# Mutating a minibinder against an OmpA-like domain

The target is an OmpA-like domain-containing protein from Cytophagales: MKRITLLALLSLICHLSFAQKYKAVRVSIYFGGGSYYIDAEQRQDIVKAIESIKDLSKYQISITSHTDNIGGKEYNEWLSKMRSEAVLKQLIENEIKKNKVLIKDFGQDNPLHDNDSHSGRIRNRRVDLLFSPLNM

The starting design is a 94-residue minibinder: DAEKELDKGPDVYRKLGAKLLKDKESPAMKAVAAFHKIIHALKKPNGEKVLKKAVAELKKQIKKMKPEDRKLILKYMKIELAEDVLDAKEKAKQ

The predicted pose of the binder on its target:
């Protein structure tokens, strides 16, 4: 077996093994209108996501909060902040430091779904918690 | 009529949002939080303890408010209840 071919194969095996270890994890938390309360089932989803990650130091943690367009700019700026703070509190209770978490509070801006339909507005009342691999 | 109540909303939300952004420890902030705990507790089979505590907190905070703020919070609660009704109707269509 040629030395160059063996080194290339070993490099590929190492790369594939590393890539499979560190996968993105996403938890989406949904809220009733005007609410920033996280129910017990969704709190458990957050805990399970944290427990699924063997080495949090290898991850960027981000919280992105959204509202629908009901309530206008000021109210929804406040509401998205309260939603992200509720998720952050869950992370802190599970021993994640605040300085490891990137927060983006969009209020009603940059909606993920159509605000012109009721079902789209329901889906916009959310926070996305994302654990992204730092080196992948 | 839930849809009529939502039409009253833009001015109420604008005024309330400005207050909530300005003072995070206000009676208005605490009343909004308590109100939503009430709504959540009403939907749970074992919510009576949380409900009783949340109702007491809402009453406490409303008593601390100036009359104009009480009026604003009452309008807000009516609009939010109307939205909750419409959300329930939409989910039932699934």
């Amino acid at each position: 077996m040629k030395r160059i071919t063996l080194l290339a194969l070993l490099s590929l095996i190492c790369h594939l093994s590393f890539a499979q270890k560190y996968k993105a994890v996403r938890v989406s938390i949904y809220f009733g209108g005007g609410s920033y309360y996280i129910d017990a089932e969704q709190r458990q989803d957050i805990v399970k996501a944290i427990e699924s990650i063997k080495d949090l130091s290898k991850y960027q943690i981000s919280i992105t909060s959204h509202t629908d367009n009901i309530g206008g700019k000021e109210y929804n700026e406040w509401l998205s902040k309260m939603r992200s703070e509720a998720v952050l509190k869950q992370l802190i209770e599970n021993e994640i430091k605040k300085n490891k978490v990137l927060i983006k509070d969009f209020g009603q801006d940059n909606p993920l779904h159509d605000n012109d339909s009721h079902s789209g507005r329901i889906r916009n009342r959310r926070v996305d918690l994302l654990f992204s691999p730092l080196n992948m | 009529d839930a849809e009529k109540e939502l039409d009253k909303g833009p001015d109420v939300y604008r005024k309330l949002g400005a207050k909530l952004l300005k003072d995070k420890e206000s009676p208005a902030m605490k009343a909004v939080a308590a109100f939503h705990k009430i709504i959540h507790a009403l939907k749970k089979p074992n919510g009576e303890k949380v409900l009783k505590k949340a109702v007491a907190e809402l009453k406490k905070q409303i008593k601390k408010m100036k009359p104009e703020d009480r009026k604003l919070i009452l309008k807000y609660m009516k609009i939010e209840l109307a939205e909750d009704v419409l959300d329930a109707k939409e989910k039932a269509k699934q």

The site on the target includes loops at Gly33–Asp39 and Asp68–Gly72, both rich in glycine. One helix presents Glu74, Tyr75, Trp78, Met82 and Glu85, while His118, Ser119, Ile122 and Arg125 form another patch.

None of these binders has been made or tested, so every structure and binding effect is a prediction. Each variant is built on and compared with the baseline, the best design up to that point.

## Glu80→Gln/Leu86→Asn

Both mutations sit in the binder's fifth helix. The starting design has no reliable placement on the target, so neither old residue has contacts to describe. The pair is predicted to bind far better and becomes the baseline.

Gln80 grazes the target's Gly33, Gly34 and Tyr75, while Asn86 makes no lasting contact. That hardly explains the gain, and neither mutation can be credited alone.

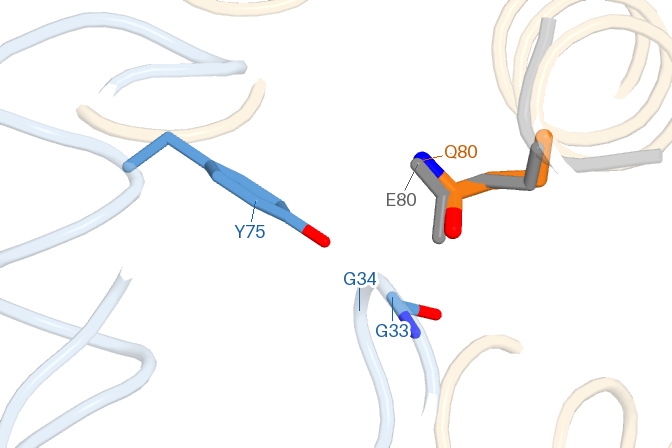
Glu80→Gln, with the old side chain in gray, the new one in orange and the target's Gly33, Gly34 and Tyr75 in blue. The close-ups each come from a single predicted structure, whose polar contacts are dashed; the discussion ignores those that don't recur across predictions.

## Ala18→Leu

Ala18, in the binder's second helix, only brushes the target's Glu74. Leucine is expected to help and is carried forward.

Leu18 rests against Glu74, probably filling space that alanine leaves empty. Binder Lys24 also gains a salt bridge to target Glu85, and binder His40 a hydrogen bond to target Asp39.

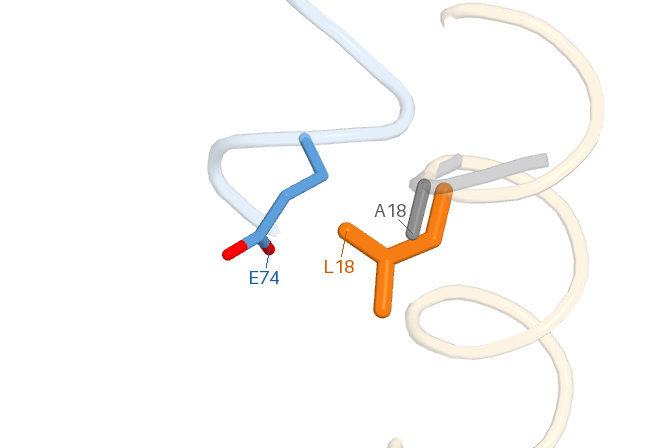
Ala18→Leu beside the target's Glu74.

## Asp87→Leu

In the fifth helix, Asp87 hydrogen-bonds to the target's His118 and forms a salt bridge with its Arg125. The leucine variant is predicted to bind far worse and is dropped.

The binder no longer has a well-defined pose. Leucine is similar in shape to aspartate but can make neither interaction, which suggests that this polar link is an anchor.

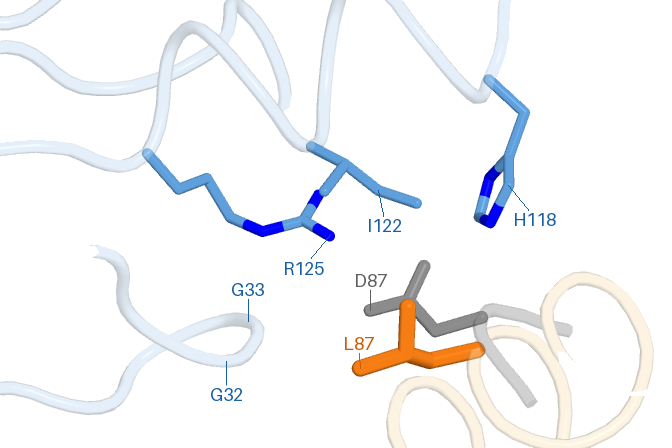
Asp87→Leu with the target's His118, Ile122 and Arg125.

## Glu90→Leu

A turn further along, Glu90 lies against the target's His118 and Ile122. This mutation is expected to hurt, so glutamate stays.

Leu90 keeps His118 but loses Ile122, and binder Met29 leaves target Met82. Reach may matter more here than hydrophobicity.

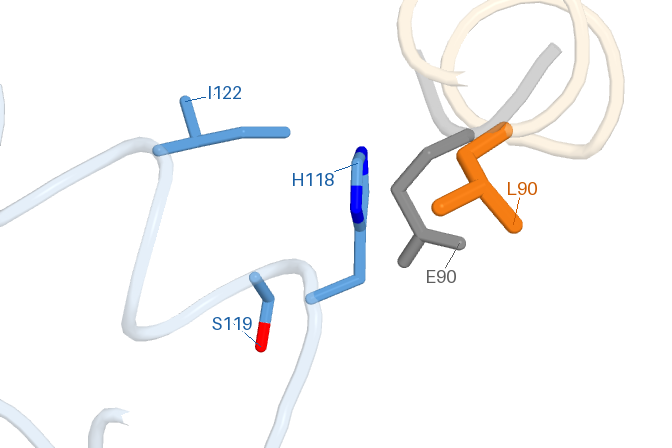
Glu90→Leu with the target's His118, Ser119 and Ile122.

## Glu90→Asp

Aspartate preserves the charge of Glu90 while shortening the side chain that meets target His118 and Ile122. Predicted binding is far worse, and the baseline stands.

Asp90 adds a hydrogen bond to His118 but, like leucine, misses Ile122, again pointing to length. Binder Tyr13 also loses target Ile70, and the salt bridge from binder Lys44 to target Asp39 breaks.

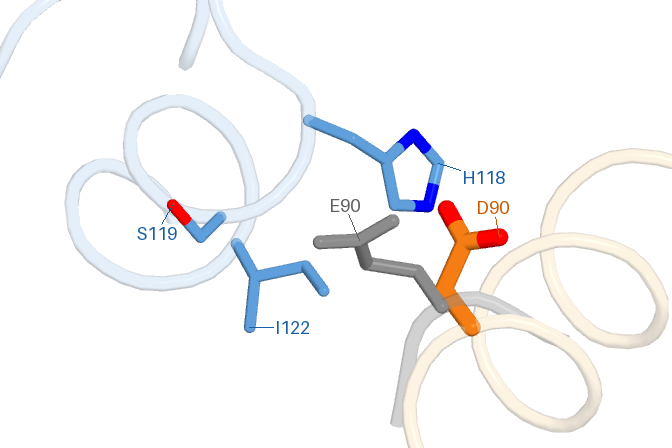
Glu90→Asp with the target's His118, Ser119 and Ile122.

## Lys37→Val

The binder's Lys37, in its third helix, leans on the target's Tyr37. Valine is expected to hurt badly and is not kept.

No dependable pose remains. Lysine's long hydrocarbon stem can lie along an aromatic ring, whereas valine is short and less suited to helices; either difference could contribute.

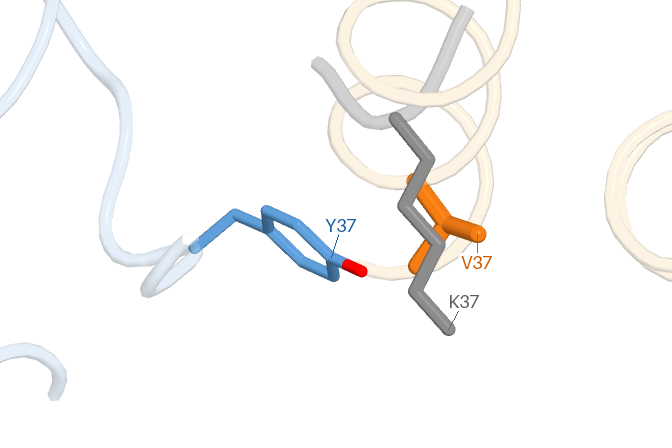
Lys37→Val beside the target's Tyr37.

## Met29→His

Met29, also in the third helix, sits against the target's Met82. With histidine, the design is predicted to bind better and takes over as the baseline.

His29 hydrogen-bonds to target Tyr36, and the binder shifts. Its Asp11 and Arg14 now hydrogen-bond to the target backbone at Gly71 and Ile70, respectively, while its Tyr13 leaves target Ile70, Gly71 and Tyr75. The benefit may come from this whole rearrangement.

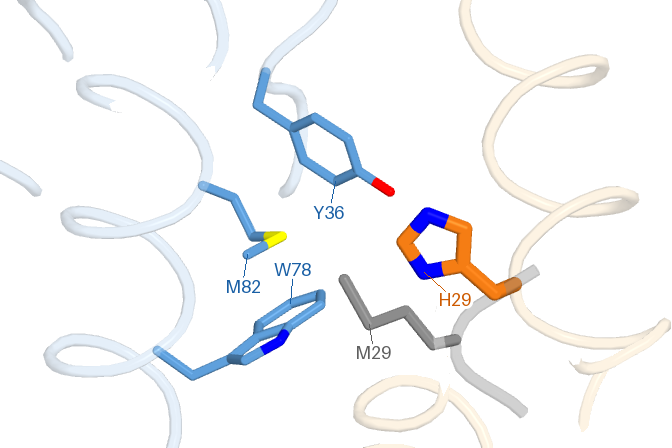
Met29→His with the target's Tyr36, Trp78 and Met82.

## Lys24→Trp

From a binder loop, Lys24 touches the target's Met82 and pairs with its Glu85. Tryptophan is predicted to bind worse, so lysine remains.

Trp24 covers target Trp78, Lys81 and Met82 but gives up the salt bridge. The pose moves, restoring binder Tyr13's contacts and breaking the bonds from binder Asp11 and Arg14 to the target backbone. Extra packing apparently cannot repay those losses.

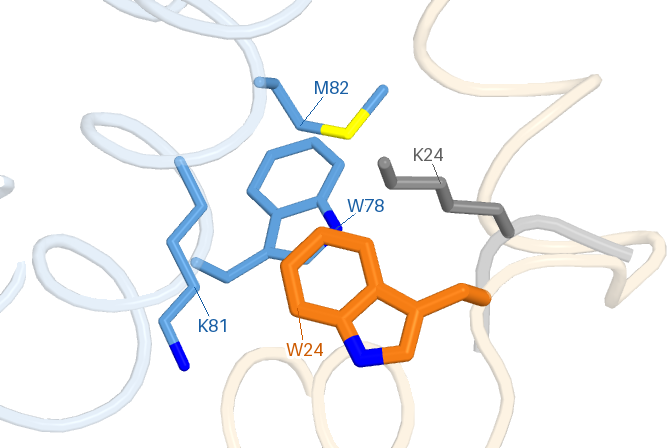
Lys24→Trp, with the old binder overlaid on the new pose, near the target's Trp78, Lys81 and Met82.

## Glu90→Asp with His29 present

Glu90 still contacts target His118 and Ile122 in the current baseline. Shortening it here is expected to hurt, and the variant is set aside.

Asp90 again hydrogen-bonds to His118 and misses Ile122, which binder Lys91 now loses too. Binder Gln80 gains a bond to the backbone of target Gly34, but the lost packing seems to matter more.

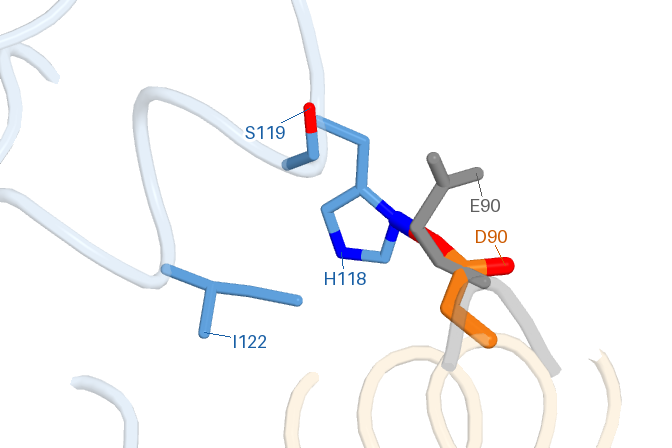
Glu90→Asp near the target's His118, Ser119 and Ile122.

## Glu83→Gln

Glu83, in the fifth helix, skims the target's Gly33 and Ile70. Removing its charge leaves predicted binding about the same, and the baseline is retained.

Gln83 settles against Gly33, binder Glu3 hydrogen-bonds to target His118, and binder His36 packs against target Gly34. These additions bring no evident advantage.

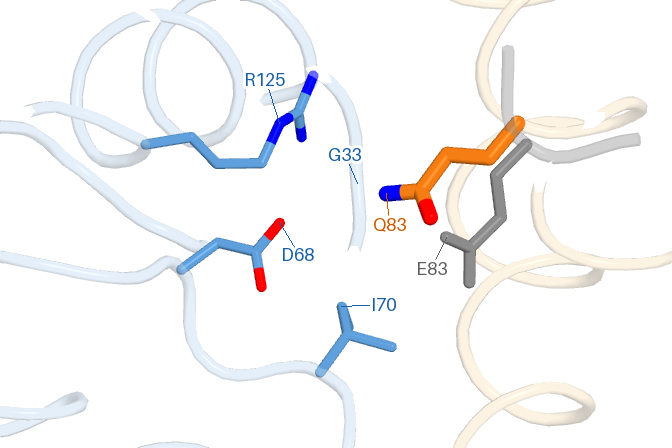
Glu83→Gln with the target's Gly33, Asp68, Ile70 and Arg125.

## Lys91→Met

Near the end of the fifth helix, Lys91 rests on the target's Ile122. Methionine is expected to make little difference and is not adopted.

Met91 touches Ile122 only lightly, while binder His36 gains packing against target Gly34. The positive charge at 91 appears dispensable.

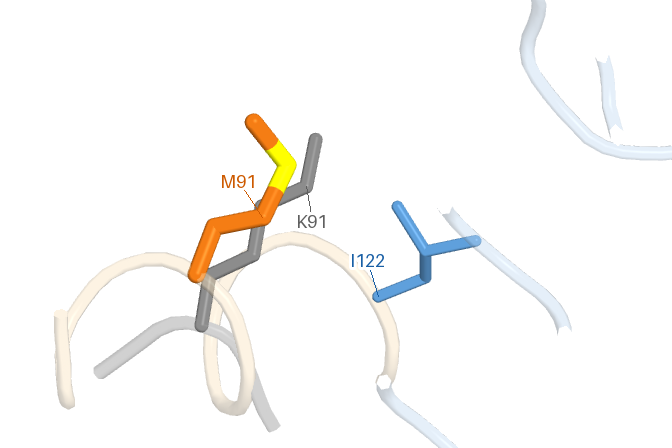
Lys91→Met beside the target's Ile122.

## Leu18→Pro/Tyr76→Leu

Leu18 now nestles against the target's Glu74, Tyr75 and Trp78. Tyr76, in the binder's fifth helix, both packs against and hydrogen-bonds to that same Tyr75. The double mutation is predicted to bind worse and is discarded.

Pro18 keeps leucine's partners, but Leu76 has no stable contact, and binder Asp11 and Arg14 lose their bonds to the target backbone. Proline may strain the helix, or the missing tyrosine may be responsible; this variant cannot separate the two.

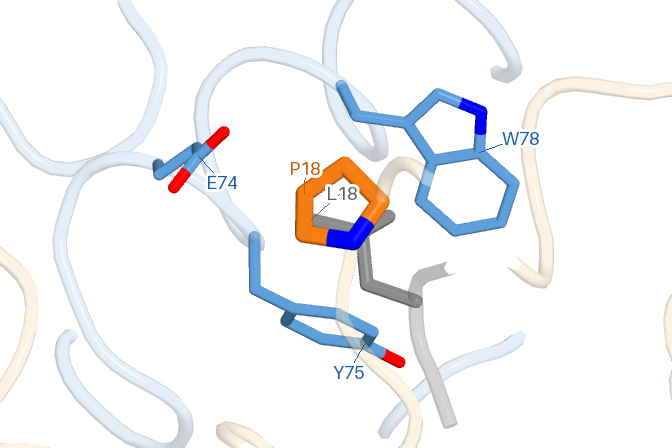
Leu18→Pro with the target's Glu74, Tyr75 and Trp78.

## Leu58→Phe/Tyr76→Phe

Leu58, in the fourth helix, has no consistent target contact, while Tyr76 meets target Tyr75 through packing and a hydrogen bond. Together, these mutations are expected to hurt greatly, and neither is kept.

Phe76 retains the packing without the bond, Phe58 stays off the target, and binder Arg14 loses its bond to the backbone of target Ile70. The missing hydroxyl is a plausible cause, but added bulk at 58 could also disturb the binder's fold.

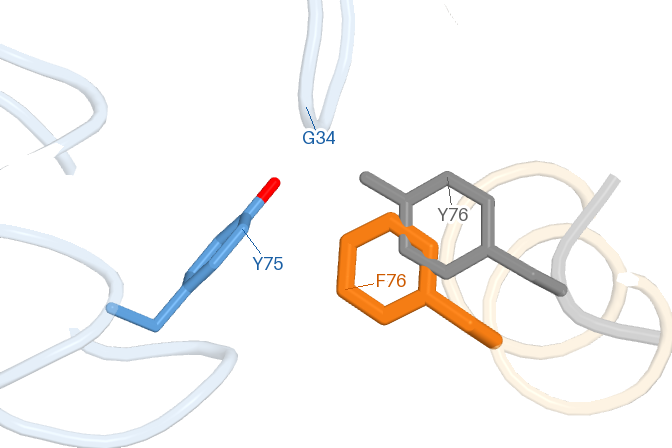
Tyr76→Phe with the target's Gly34 and Tyr75.

## Gln80→Glu

Gln80 lightly touches target Gly33, Gly34 and Tyr75, and this mutation restores the starting residue. The variant is predicted to bind better, making it the new baseline.

Glu80 makes the same faint contacts. Elsewhere, binder Arg14 gains a salt bridge to target Asp68 and packing against Gly33, binder Lys15 reaches target Gly71, and binder Tyr76 stops packing against target Tyr75. The negative charge may help position Arg14. The result also hints that Leu86→Asn drove the original gain, though the surrounding sequence has since changed.

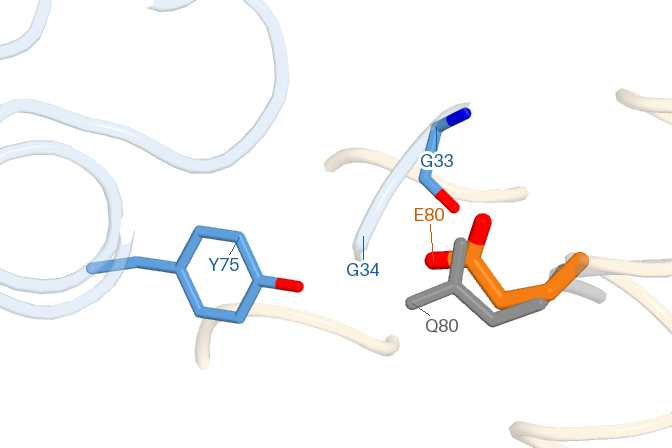
Gln80→Glu with the target's Gly33, Gly34 and Tyr75.

## Glu83→Gln with Glu80 present

In this baseline, Glu83 has no persistent contact with the target. Glutamine is now predicted to bind far worse and is rejected.

Gln83 grazes target Ile70. The binder's Pro10, Asp11 and Arg14 lose contacts with target Ile70, Gly71 and Gly33, respectively, as its Tyr13 returns to the interface. Because the same mutation is neutral alongside Gln80, the charge at 83 may support an arrangement specific to Glu80.

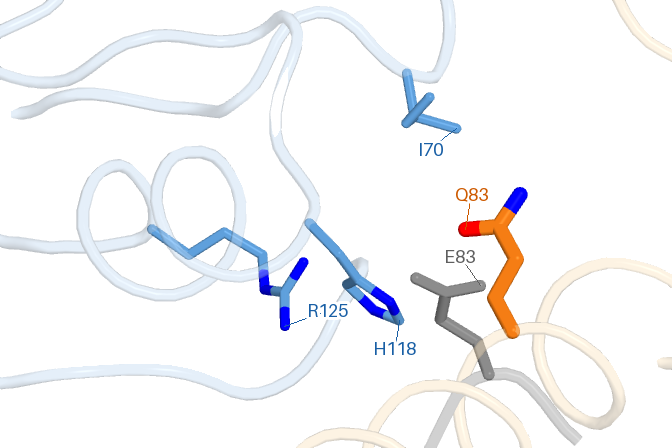
Glu83→Gln with the target's Ile70, His118 and Arg125.

## Lys91→Arg

Lys91 still lies against the target's Ile122, and arginine offers a broader positive group. Predicted binding is essentially unchanged, so lysine stays.

Arg91 keeps that contact while bringing its charge near the target's Arg125. Any repulsion seems small or offset, consistent with a tolerant position.

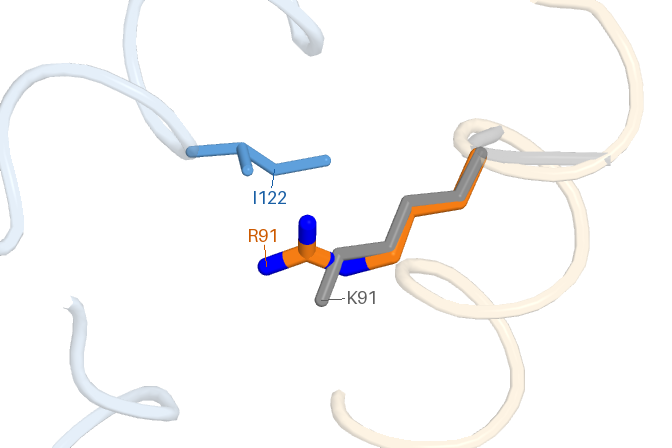
Lys91→Arg beside the target's Ile122.

## Glu48→Gln/Glu83→Gln

Neither Glu48, in the fourth helix, nor Glu83 is in steady contact with the target. Neutralizing both is expected to hurt severely, and the baseline holds.

Gln48 remains off the interface, while Gln83 brushes target Gly33, Asp68 and Ile70. Binder Glu80 gains a bond to the backbone of target Gly34, but binder Arg14 loses its salt bridge to Asp68. Glu83→Gln alone produces a large predicted loss on this baseline, so it could account for the result.

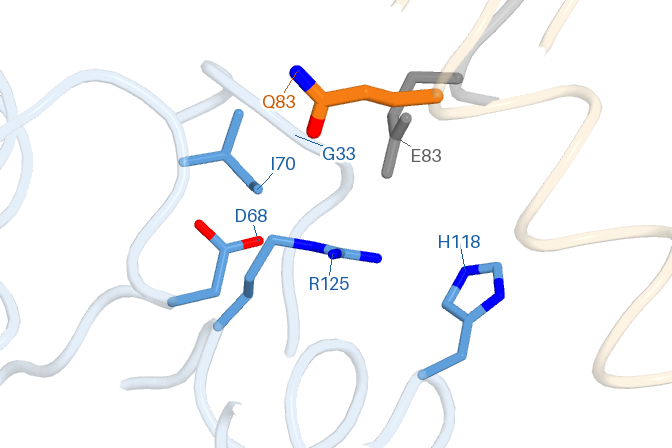
Glu83→Gln among the target's Gly33, Asp68, Ile70, His118 and Arg125.

## His36→Glu

The binder's His36, in the third helix, hydrogen-bonds to the backbone of target Gly34 and lies against Gly34 and Ser35. The glutamate variant is predicted to bind far worse and is not carried forward.

The binder cannot be reliably placed. Glutamate lacks histidine's flat ring and normally cannot donate a side-chain hydrogen bond, which may make it a poor partner for this loop.

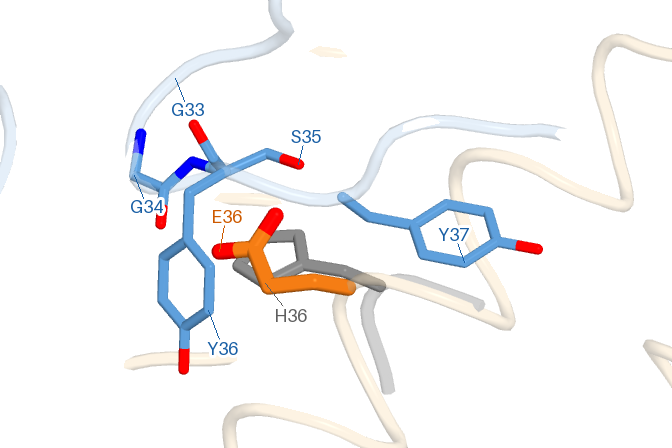
His36→Glu, overlaid on the earlier design's pose, with the target's Gly33 through Tyr37.

## The resulting design

The best design overall is the Gln80→Glu variant, which differs from the start by Ala18→Leu/Met29→His/Leu86→Asn. It has a confidently modelled interface and is predicted to bind far better than the starting design.

Its sequence is: DAEKELDKGPDVYRKLGLKLLKDKESPAHKAVAAFHKIIHALKKPNGEKVLKKAVAELKKQIKKMKPEDRKLILKYMKIELAEDVNDAKEKAKQ

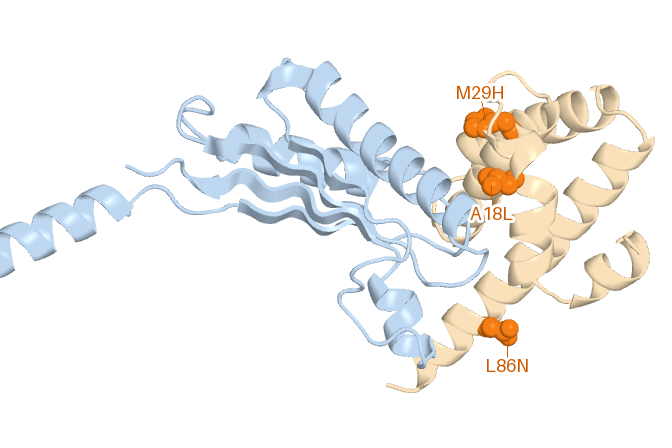
The whole final complex, with the target in pale blue, the binder in pale orange and side chains that differ from the start as orange spheres.

## What this target wants from a binder

The predictions favor polar partners for the target's glycine-rich loops. Binder His36 bonds to the backbone of target Gly34, while binder Asp11 and Arg14 engage the target's Asp68–Gly71 stretch. Histidine at binder position 29 suits target Tyr36, and a long lysine at 37 suits target Tyr37.

Along the target's Glu74–Glu85 helix, the favored binder residues are leucine at 18 for packing, lysine at 24 for a salt bridge, and probably tyrosine at 76 for its hydrogen bond. The target's His118, Ile122 and Arg125 call for aspartate at binder position 87 and the reach of glutamate at 90, while 91 tolerates other long side chains. Indirect support appears to matter too: the predictions favor keeping Glu80 and Glu83 together in the binder, and possibly Asn86.

They argue against trading the salt bridges at binder positions 24 and 87 for hydrophobic bulk, shortening 37 or 90, placing glutamate at 36, or neutralizing 83 when Glu80 is present.